# Mutating a nanobody against a Lacal_2735 family protein

The binder covers a helical surface on a Lacal_2735 family protein from Flavobacteriaceae. Leucine, isoleucine and aromatic side chains lie along this surface, with acidic, basic and amide groups among them.

Target sequence: MNRIELIQLQLKKLSRRHKQLLERAYNYKQTDSALSDFFEFRAIKLLNKMNRLKYLSRDLHQEQPMA

Starting nanobody (VHH): QVQLVESGGGLVQPGGSLRLSCAASGFTFSSSKMTWVRQAPGKGPEWIAVIFSSGGTGRTDSTKGRFTISRDNAKNTLYLQMTSLKPEDTALYYCAKTEYTREGAYIQYRGPGTQVTVSS

The predicted pose of the binder on its target:
Amino acid sequence: MNRIELIQLQLKKLSRRHKQLLERAYNYKQTDSALSDFFEFRAIKLLNKMNRLKYLSRDLHQEQPMA
Amino acid sequence: QVQLVESGGGLVQPGGSLRLSCAASGFTFSSSKMTWVRQAPGKGPEWIAVIFSSGGTGRTDSTKGRFTISRDNAKNTLYLQMTSLKPEDTALYYCAKTEYTREGAYIQYRGPGTQVTVSS
């Protein structure tokens, strides 16, 4: 598997974990707002990591204009 | 009609400070979760800070405590206080009203952004 394919696999794994964190935040929204906020904030940090990998993938492949 | 309008950006020297403002209208600001996001040329968007409806805040490690999010509900205004600015903080900064579902997080509304340029 080449470097770009490895990054895409990692992005898929992070996307799944990001959705899991948001689901936990949602499930606690009404019963434990501090815990809900904790999971949501962890999801935000994952999103930043995912965005860095997307732009790394672009740089390795070739520069593409951002939409 | 929802509107978010950022201001306070500009050219500043390294080590300087800026306060960004985001004027909000068209929704119940005081009960909304608000974020600041930045995007530098050639880089992905980076979520920098969030203020929850409870008043709790969170910020990323990338700013190392130099940036503080706050709100003034009486003025329907979101703030980002930035200190010890560095060239790598150069970016378009925009505020966003965010929401999430069990399937993902999204920006419900965003402003056009205000440019911050840190250069000697």

Residues are numbered sequentially along each chain, not by an antibody scheme. All structures and outcomes here are computed predictions, untested by experiment.

In the starting model, binder K33 in CDR1 forms a salt bridge with target E40. In CDR2, F52 rests against target D37 and E40, and V50 against target F41 and I44. In CDR3, Y100 sits among target L22, A25, Y26 and E40, while E99 pairs with target K29, R102 lies on target Y26 and A105 meets target L22.

The framework also takes part. Binder W47 covers target I44 and L47, and its backbone hydrogen-bonds to target N48. Binder Q39, G42 and P45 make hydrogen bonds to target Y55, R58 and N51, respectively.

## Trial 1: F52R/R102D

It would seem that F52R/R102D leaves predicted affinity for the target far lower. The binder can no longer be placed reliably, so there are no new contacts to read. Arginine might look suited to target D37 and E40, but it replaces the ring that lies against them, while aspartate shortens the side chain beside target Y26 and reverses its charge. Either change could be responsible, and neither is kept.

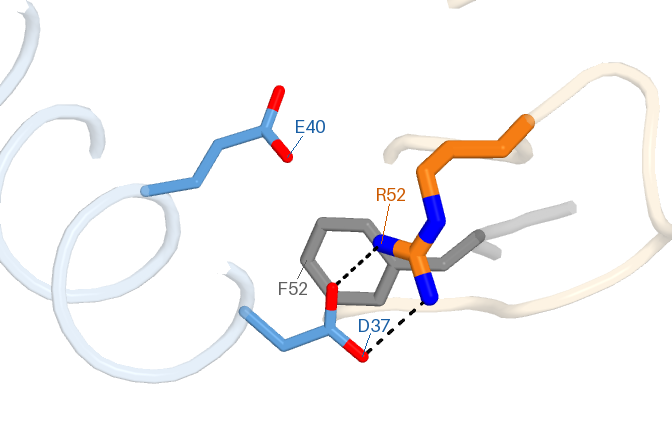
F52R beside target D37 and E40, with the old side chain in gray, the new one in orange and target residues in blue. Each close-up shows one of several predicted models, with close polar atoms joined by dashes; the discussion ignores those that don't recur across predictions.

## Trial 2: F52Y/R102G

With F52Y/R102G, the binder is expected to bind less tightly. The tyrosine keeps the contact with target D37 but loses E40, and glycine has no side chain to lay on target Y26. Binder Y100 also slips off target A25. Thinner packing in both loops is a plausible cause, and the starting design stays.

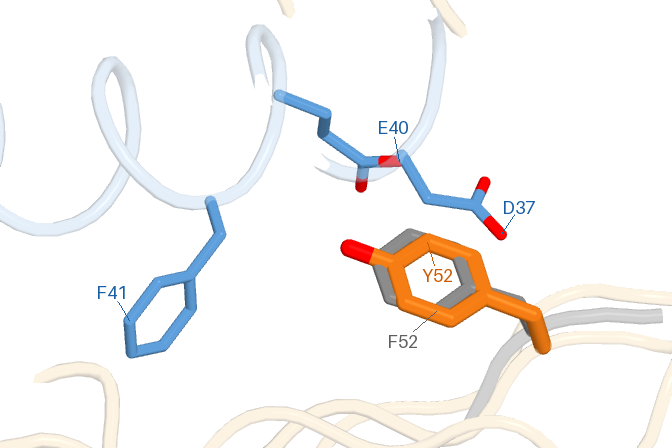
F52Y with target D37, E40 and F41.

## Trial 3: K33Y/Y100N

K33Y/Y100N is worth a look, because it hardly moves predicted binding. Binder Y33 still lies against target E40, without the salt bridge. Binder N100 only grazes target L22, K29 and E40, where the tyrosine was well seated. The contacts do not explain why these losses cost so little. The pair is not carried forward.

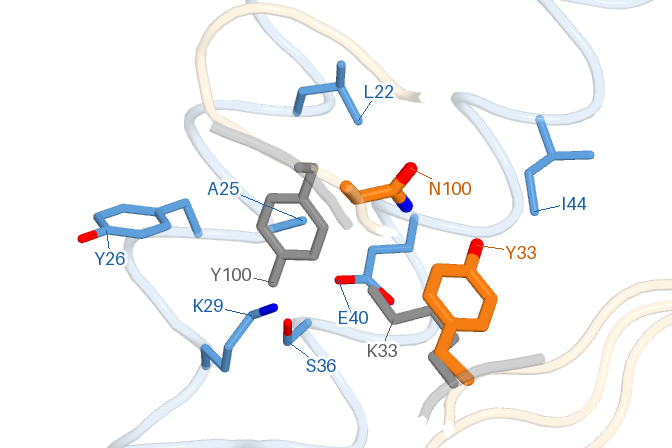
K33Y and Y100N among target residues including L22, A25, Y26, K29 and E40.

## Trial 4: F52A

Relative to the best design so far, F52A is predicted to be detrimental to binding. Alanine only brushes target D37, whereas phenylalanine covers both D37 and E40. New salt bridges, from binder K33 to target D37 and from binder D61 to target K45, do not make up the difference. This single mutation suggests that a ring is useful here, probably because even acidic side chains offer carbon atoms to pack against. F52 stays.

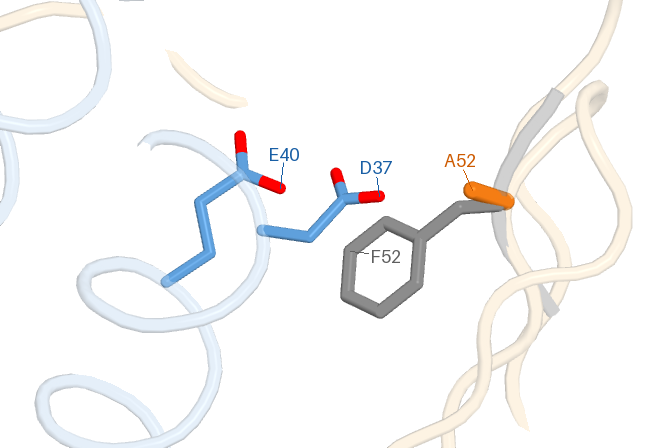
F52A with target D37 and E40.

## Trial 5: K33R/F52D

Incorporating K33R/F52D is predicted to reduce affinity, and the modelled complex is too uncertain to give contacts. Arginine preserves the positive charge that pairs with target E40, though in a different shape. Aspartate removes the ring and puts a negative charge where target D37 and E40 could repel it. The two effects cannot be separated, and both mutations are dropped.

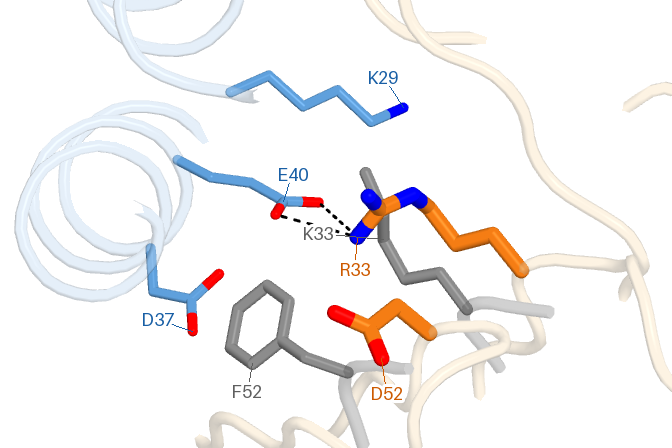
K33R and F52D with target K29, D37 and E40.

## Trial 6: G104E

Mutation G104E versus the best design so far: predicted binding is better. The glycine in CDR3 skims target L22, and the glutamate does little more, lightly touching target H18 and L22. Nearby, however, binder R102 gains a salt bridge with target E23. One reading is that replacing a flexible glycine steadies the loop, which need not depend on the new charge. G104E is carried forward.

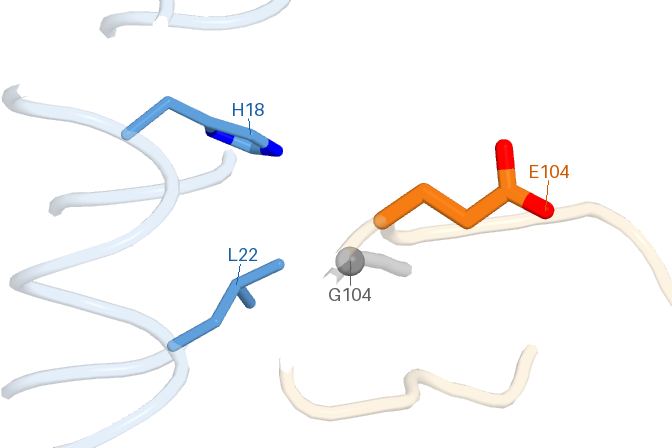
G104E with target H18 and L22.

## Trial 7: G58A

It would seem that G58A leaves modelled affinity about where it was. The added methyl group in CDR2 turns a glancing contact with target F41 into packing. Meanwhile binder V50 loses target I44, and binder R102 loses its salt bridge with target E23. The gain and the losses may cancel, and G58 stays.

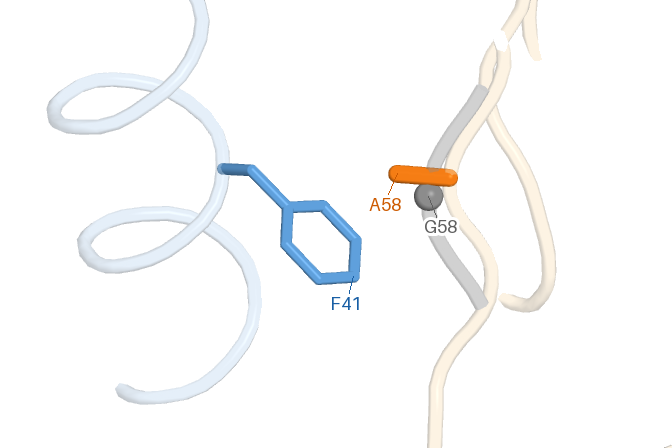
G58A beside target F41.

## Trial 8: R59N/E104A

With R59N/E104A, the binder is expected to bind about as tightly. Binder position 59 stays at the fringe of target F41, and position 104 at the fringe of target H18 and L22. Unless the two mutations offset each other, neither charge matters much, which fits the idea that position 104 benefits mainly from not being glycine. The pair is not adopted.

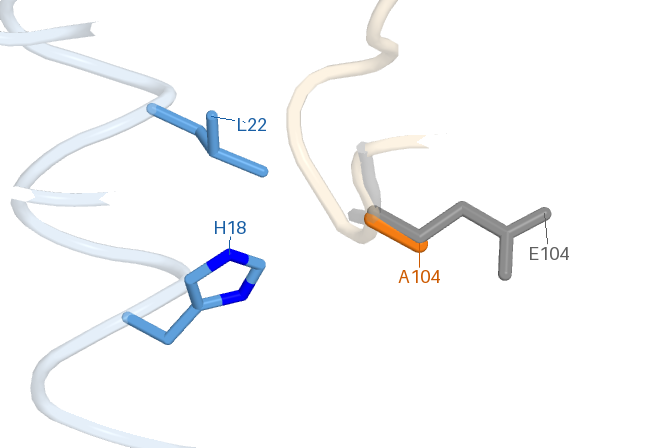
E104A with target H18 and L22.

## Trial 9: F52H/A105Y

F52H/A105Y is worth a look, because it leaves computed binding essentially unchanged. Histidine keeps a ring against target D37. Binder A105 makes only faint contact with target H18 and L22 in the best design so far, whereas tyrosine spreads over target L22, E40, I44 and L47 and hydrogen-bonds to E40.

The wider contact brings no net gain. A cost from histidine could mask a benefit from tyrosine, or both could be neutral. Neither is kept.

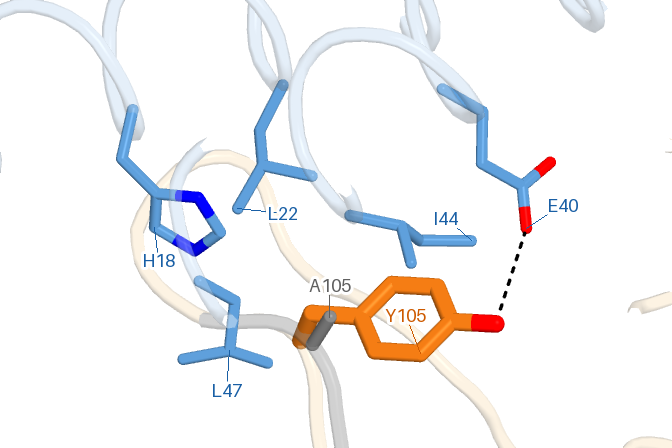
A105Y with target H18, L22, E40, I44 and L47.

## Trial 10: Y100W/E104N

Relative to the best design so far, Y100W/E104N is predicted to be strongly detrimental to binding. Binder Y100 fits against target L22, A25, Y26 and E40 and hydrogen-bonds to the backbone of A25. Tryptophan keeps target L22 and E40 and reaches I44, but gives up A25, Y26 and the hydrogen bond.

Binder N104 remains peripheral, just brushing target L22. A poor fit of the larger ring is therefore the likelier cause, although this trial alone cannot establish that. The pair is dropped.

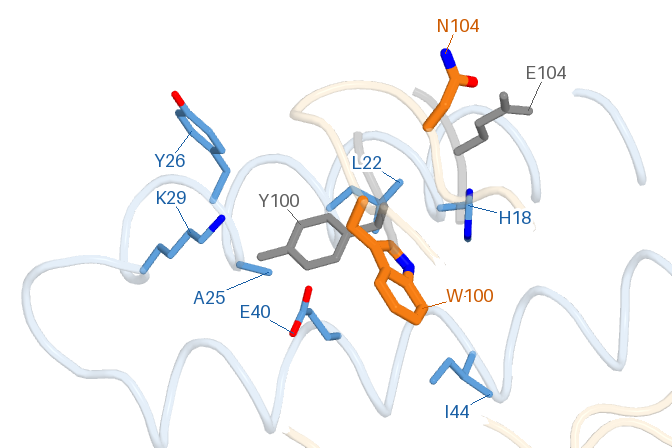
Y100W and E104N among target residues including L22, A25, Y26, E40 and I44.

## Trial 11: K33H/R102E

Incorporating K33H/R102E is expected to reduce affinity sharply. Histidine, shorter than lysine and mostly uncharged, scarcely reaches target D37 and E40. Binder E102 still lies on target Y26, but now has the same charge as target E23. The salt bridges to target E40 and E23 both disappear, which could explain the decline without showing which matters more. Neither mutation is kept.

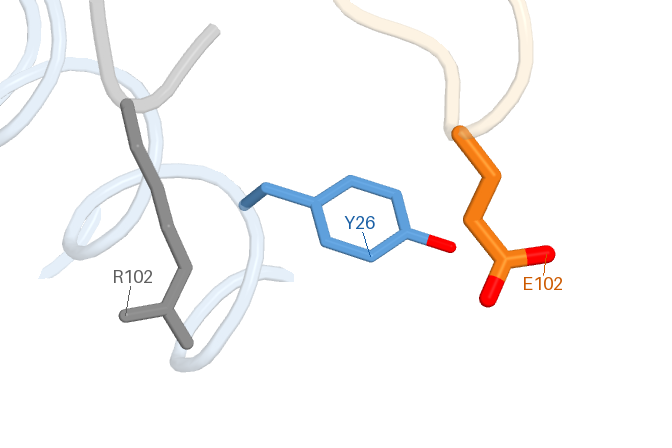
R102E beside target Y26, with the old binder laid onto the new pose.

## Trial 12: T101D/R102G

Mutations T101D/R102G versus the best design so far: predicted binding is far worse. Neither new residue holds a lasting contact. Binder T101 has only a light touch on target L22 to lose, but R102 takes with it the salt bridge to target E23 and the packing on Y26. Binder Y100 also comes away from target A25 and E40, suggesting that the loop is unsettled more widely.

New contacts from binder S54, D61 and E104 to target D37, K45 and K19, respectively, do not compensate. The design with G104E alone remains the best so far.

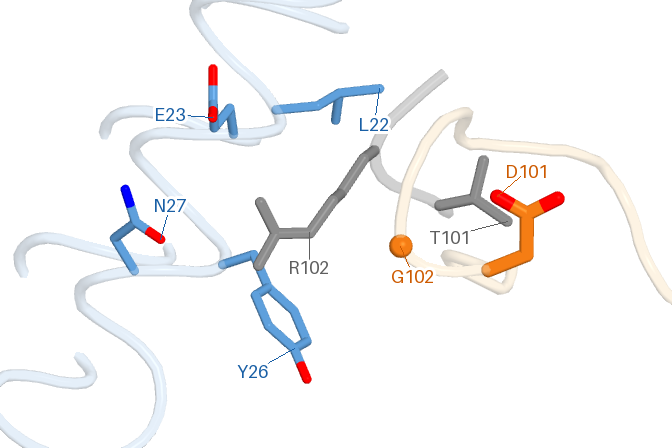
T101D and R102G with target L22, E23, Y26 and N27.

## Trial 13: S53N/A105V

It would seem that S53N/A105V leaves predicted affinity higher. Binder position 53 in CDR2 has no stable contact with the target before or after. At position 105, valine settles against target H18, L22 and I44, where alanine only skims the first two. Binder E103 gains packing on target K19, while binder V50 loses target I44.

A compact, branched hydrophobic side chain plausibly suits the space between the target's leucine and isoleucine, though the gain here belongs to the pair. Both mutations are carried forward with G104E.

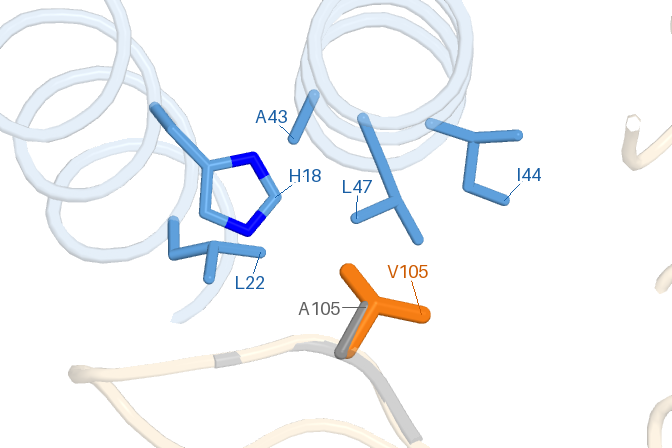
A105V with target H18, L22, A43, I44 and L47.

## Trial 14: K33Y

Relative to the best design so far, K33Y is expected to be highly detrimental to binding. Tyrosine still lies against target E40 but offers a hydrogen bond in place of the salt bridge. Binder F52 loses target E40, and binder Y100 loses both target Y26 and its hydrogen bond to the A25 backbone.

The same mutation is tolerated alongside Y100N in trial 3, so the missing charge is unlikely to be the whole explanation. Perhaps a ring at position 33 crowds Y100 but finds room beside a smaller asparagine, although the designs also differ elsewhere. K33 stays.

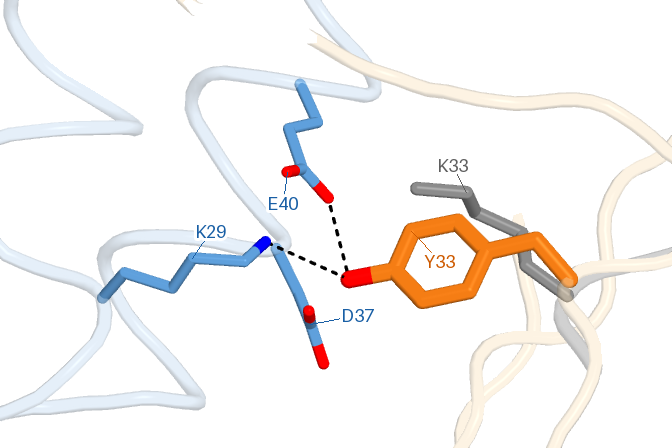
K33Y with target K29, D37 and E40.

## Trial 15: E103S

E103S is worth a look, because it makes little difference to predicted binding. Serine keeps this CDR3 position against target K19 but cannot form the glutamate's salt bridge. That ion pair may be worth little, as is common when water competes for both charges. The mutation is not adopted.

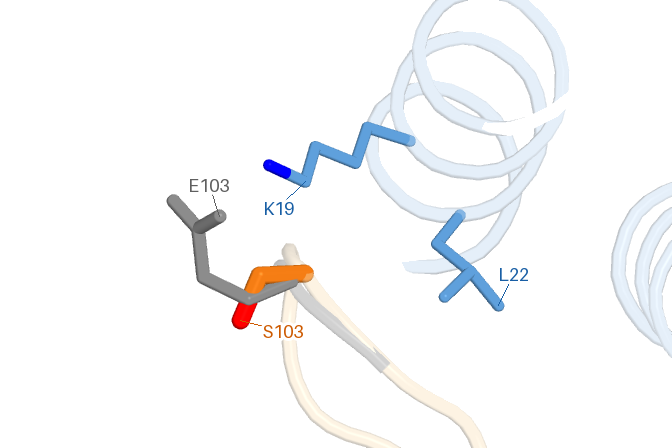
E103S with target K19 and L22.

## Trial 16: N53S

Relative to the best design so far, N53S is predicted to be neutral for binding. Neither side chain engages the target consistently. Because this reversion undoes half of trial 13 at no clear cost, it points to A105V as the source of that gain. N53 stays in the design, with no evident benefit of its own.

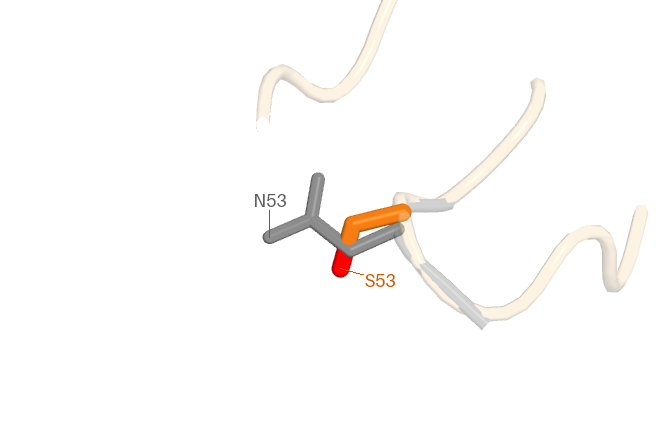
N53S, with no target residue near enough to be drawn.

## Trial 17: E103D

Incorporating E103D is not expected to alter affinity appreciably. Aspartate keeps the charge but is one methylene shorter. It loses the salt bridge and packing with target K19, and only grazes target H18, K19 and L22. Even close contact with that lysine thus appears dispensable. E103 is retained.

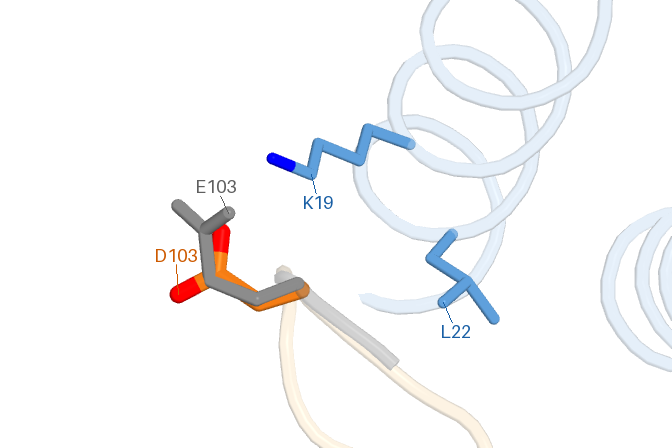
E103D with target K19 and L22.

## Trial 18: E103K

Mutation E103K versus the best design so far: predicted binding is about equivalent. The salt bridge to target K19 gives way to fleeting contacts with target H18, K19 and L22. A flexible lysine can presumably keep its charge away from the target's, which supports the view that this position contributes little. The mutation is not kept.

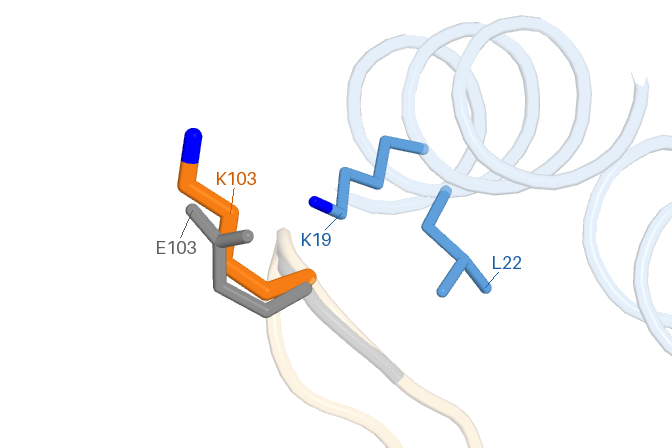
E103K with target K19 and L22.

## Trial 19: E104N

It would seem that E104N leaves computed affinity about where it was. Asparagine, like glutamate, only brushes target H18 and L22, so the negative charge again looks unnecessary. This also strengthens the case that Y100W drives the loss in trial 10, although that design lacks S53N/A105V. E104 stays.

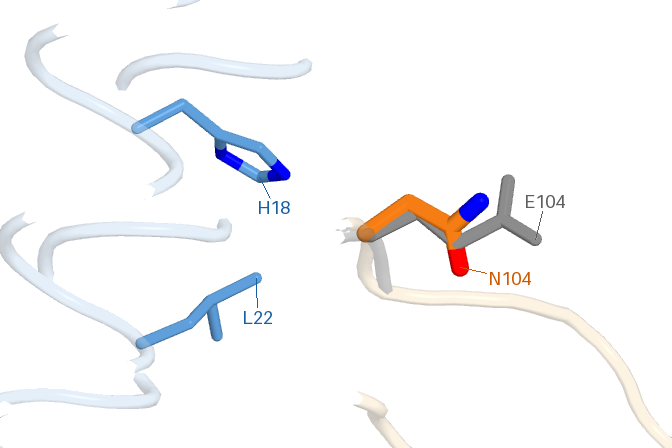
E104N with target H18 and L22.

## The final design and what this target wants

The best design overall comes from trial 13 and carries S53N/G104E/A105V. It is predicted to bind far better than the starting nanobody, and its interface is modelled with confidence.

Final sequence: QVQLVESGGGLVQPGGSLRLSCAASGFTFSSSKMTWVRQAPGKGPEWIAVIFNSGGTGRTDSTKGRFTISRDNAKNTLYLQMTSLKPEDTALYYCAKTEYTREEVYIQYRGPGTQVTVSS

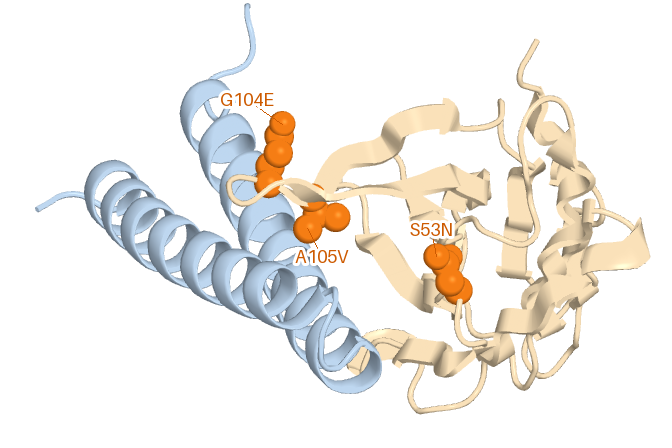
The whole final complex, with the target in pale blue, the binder in pale orange and the side chains changed by S53N/G104E/A105V as orange spheres.

The predictions favor a CDR3 that fits closely around target L22. Tyrosine at binder position 100 lies among target L22, A25, Y26 and E40 and hydrogen-bonds to the A25 backbone. Arginine at 102 covers target Y26 and pairs with E23, and valine at 105 spans target H18, L22 and I44. Binder position 104 seems to prefer a residue other than glycine, with no need for charge, while 103 accepts acidic, basic and small polar side chains.

Opposite target D37 and E40, the predictions favor lysine at binder position 33 and a ring at 52, where nothing tried improves on phenylalanine. Binder V50 covers target F41, and framework Q39, P45 and W47 extend the interface from target I44 to Y55, though no trial tests these four positions.

The models argue against alanine at binder position 52, tyrosine at 33 alongside Y100 and, probably, tryptophan at 100. Every design that puts arginine or aspartate at 52, or replaces R102, is also predicted to bind less well, although each carries a second mutation that may share the blame.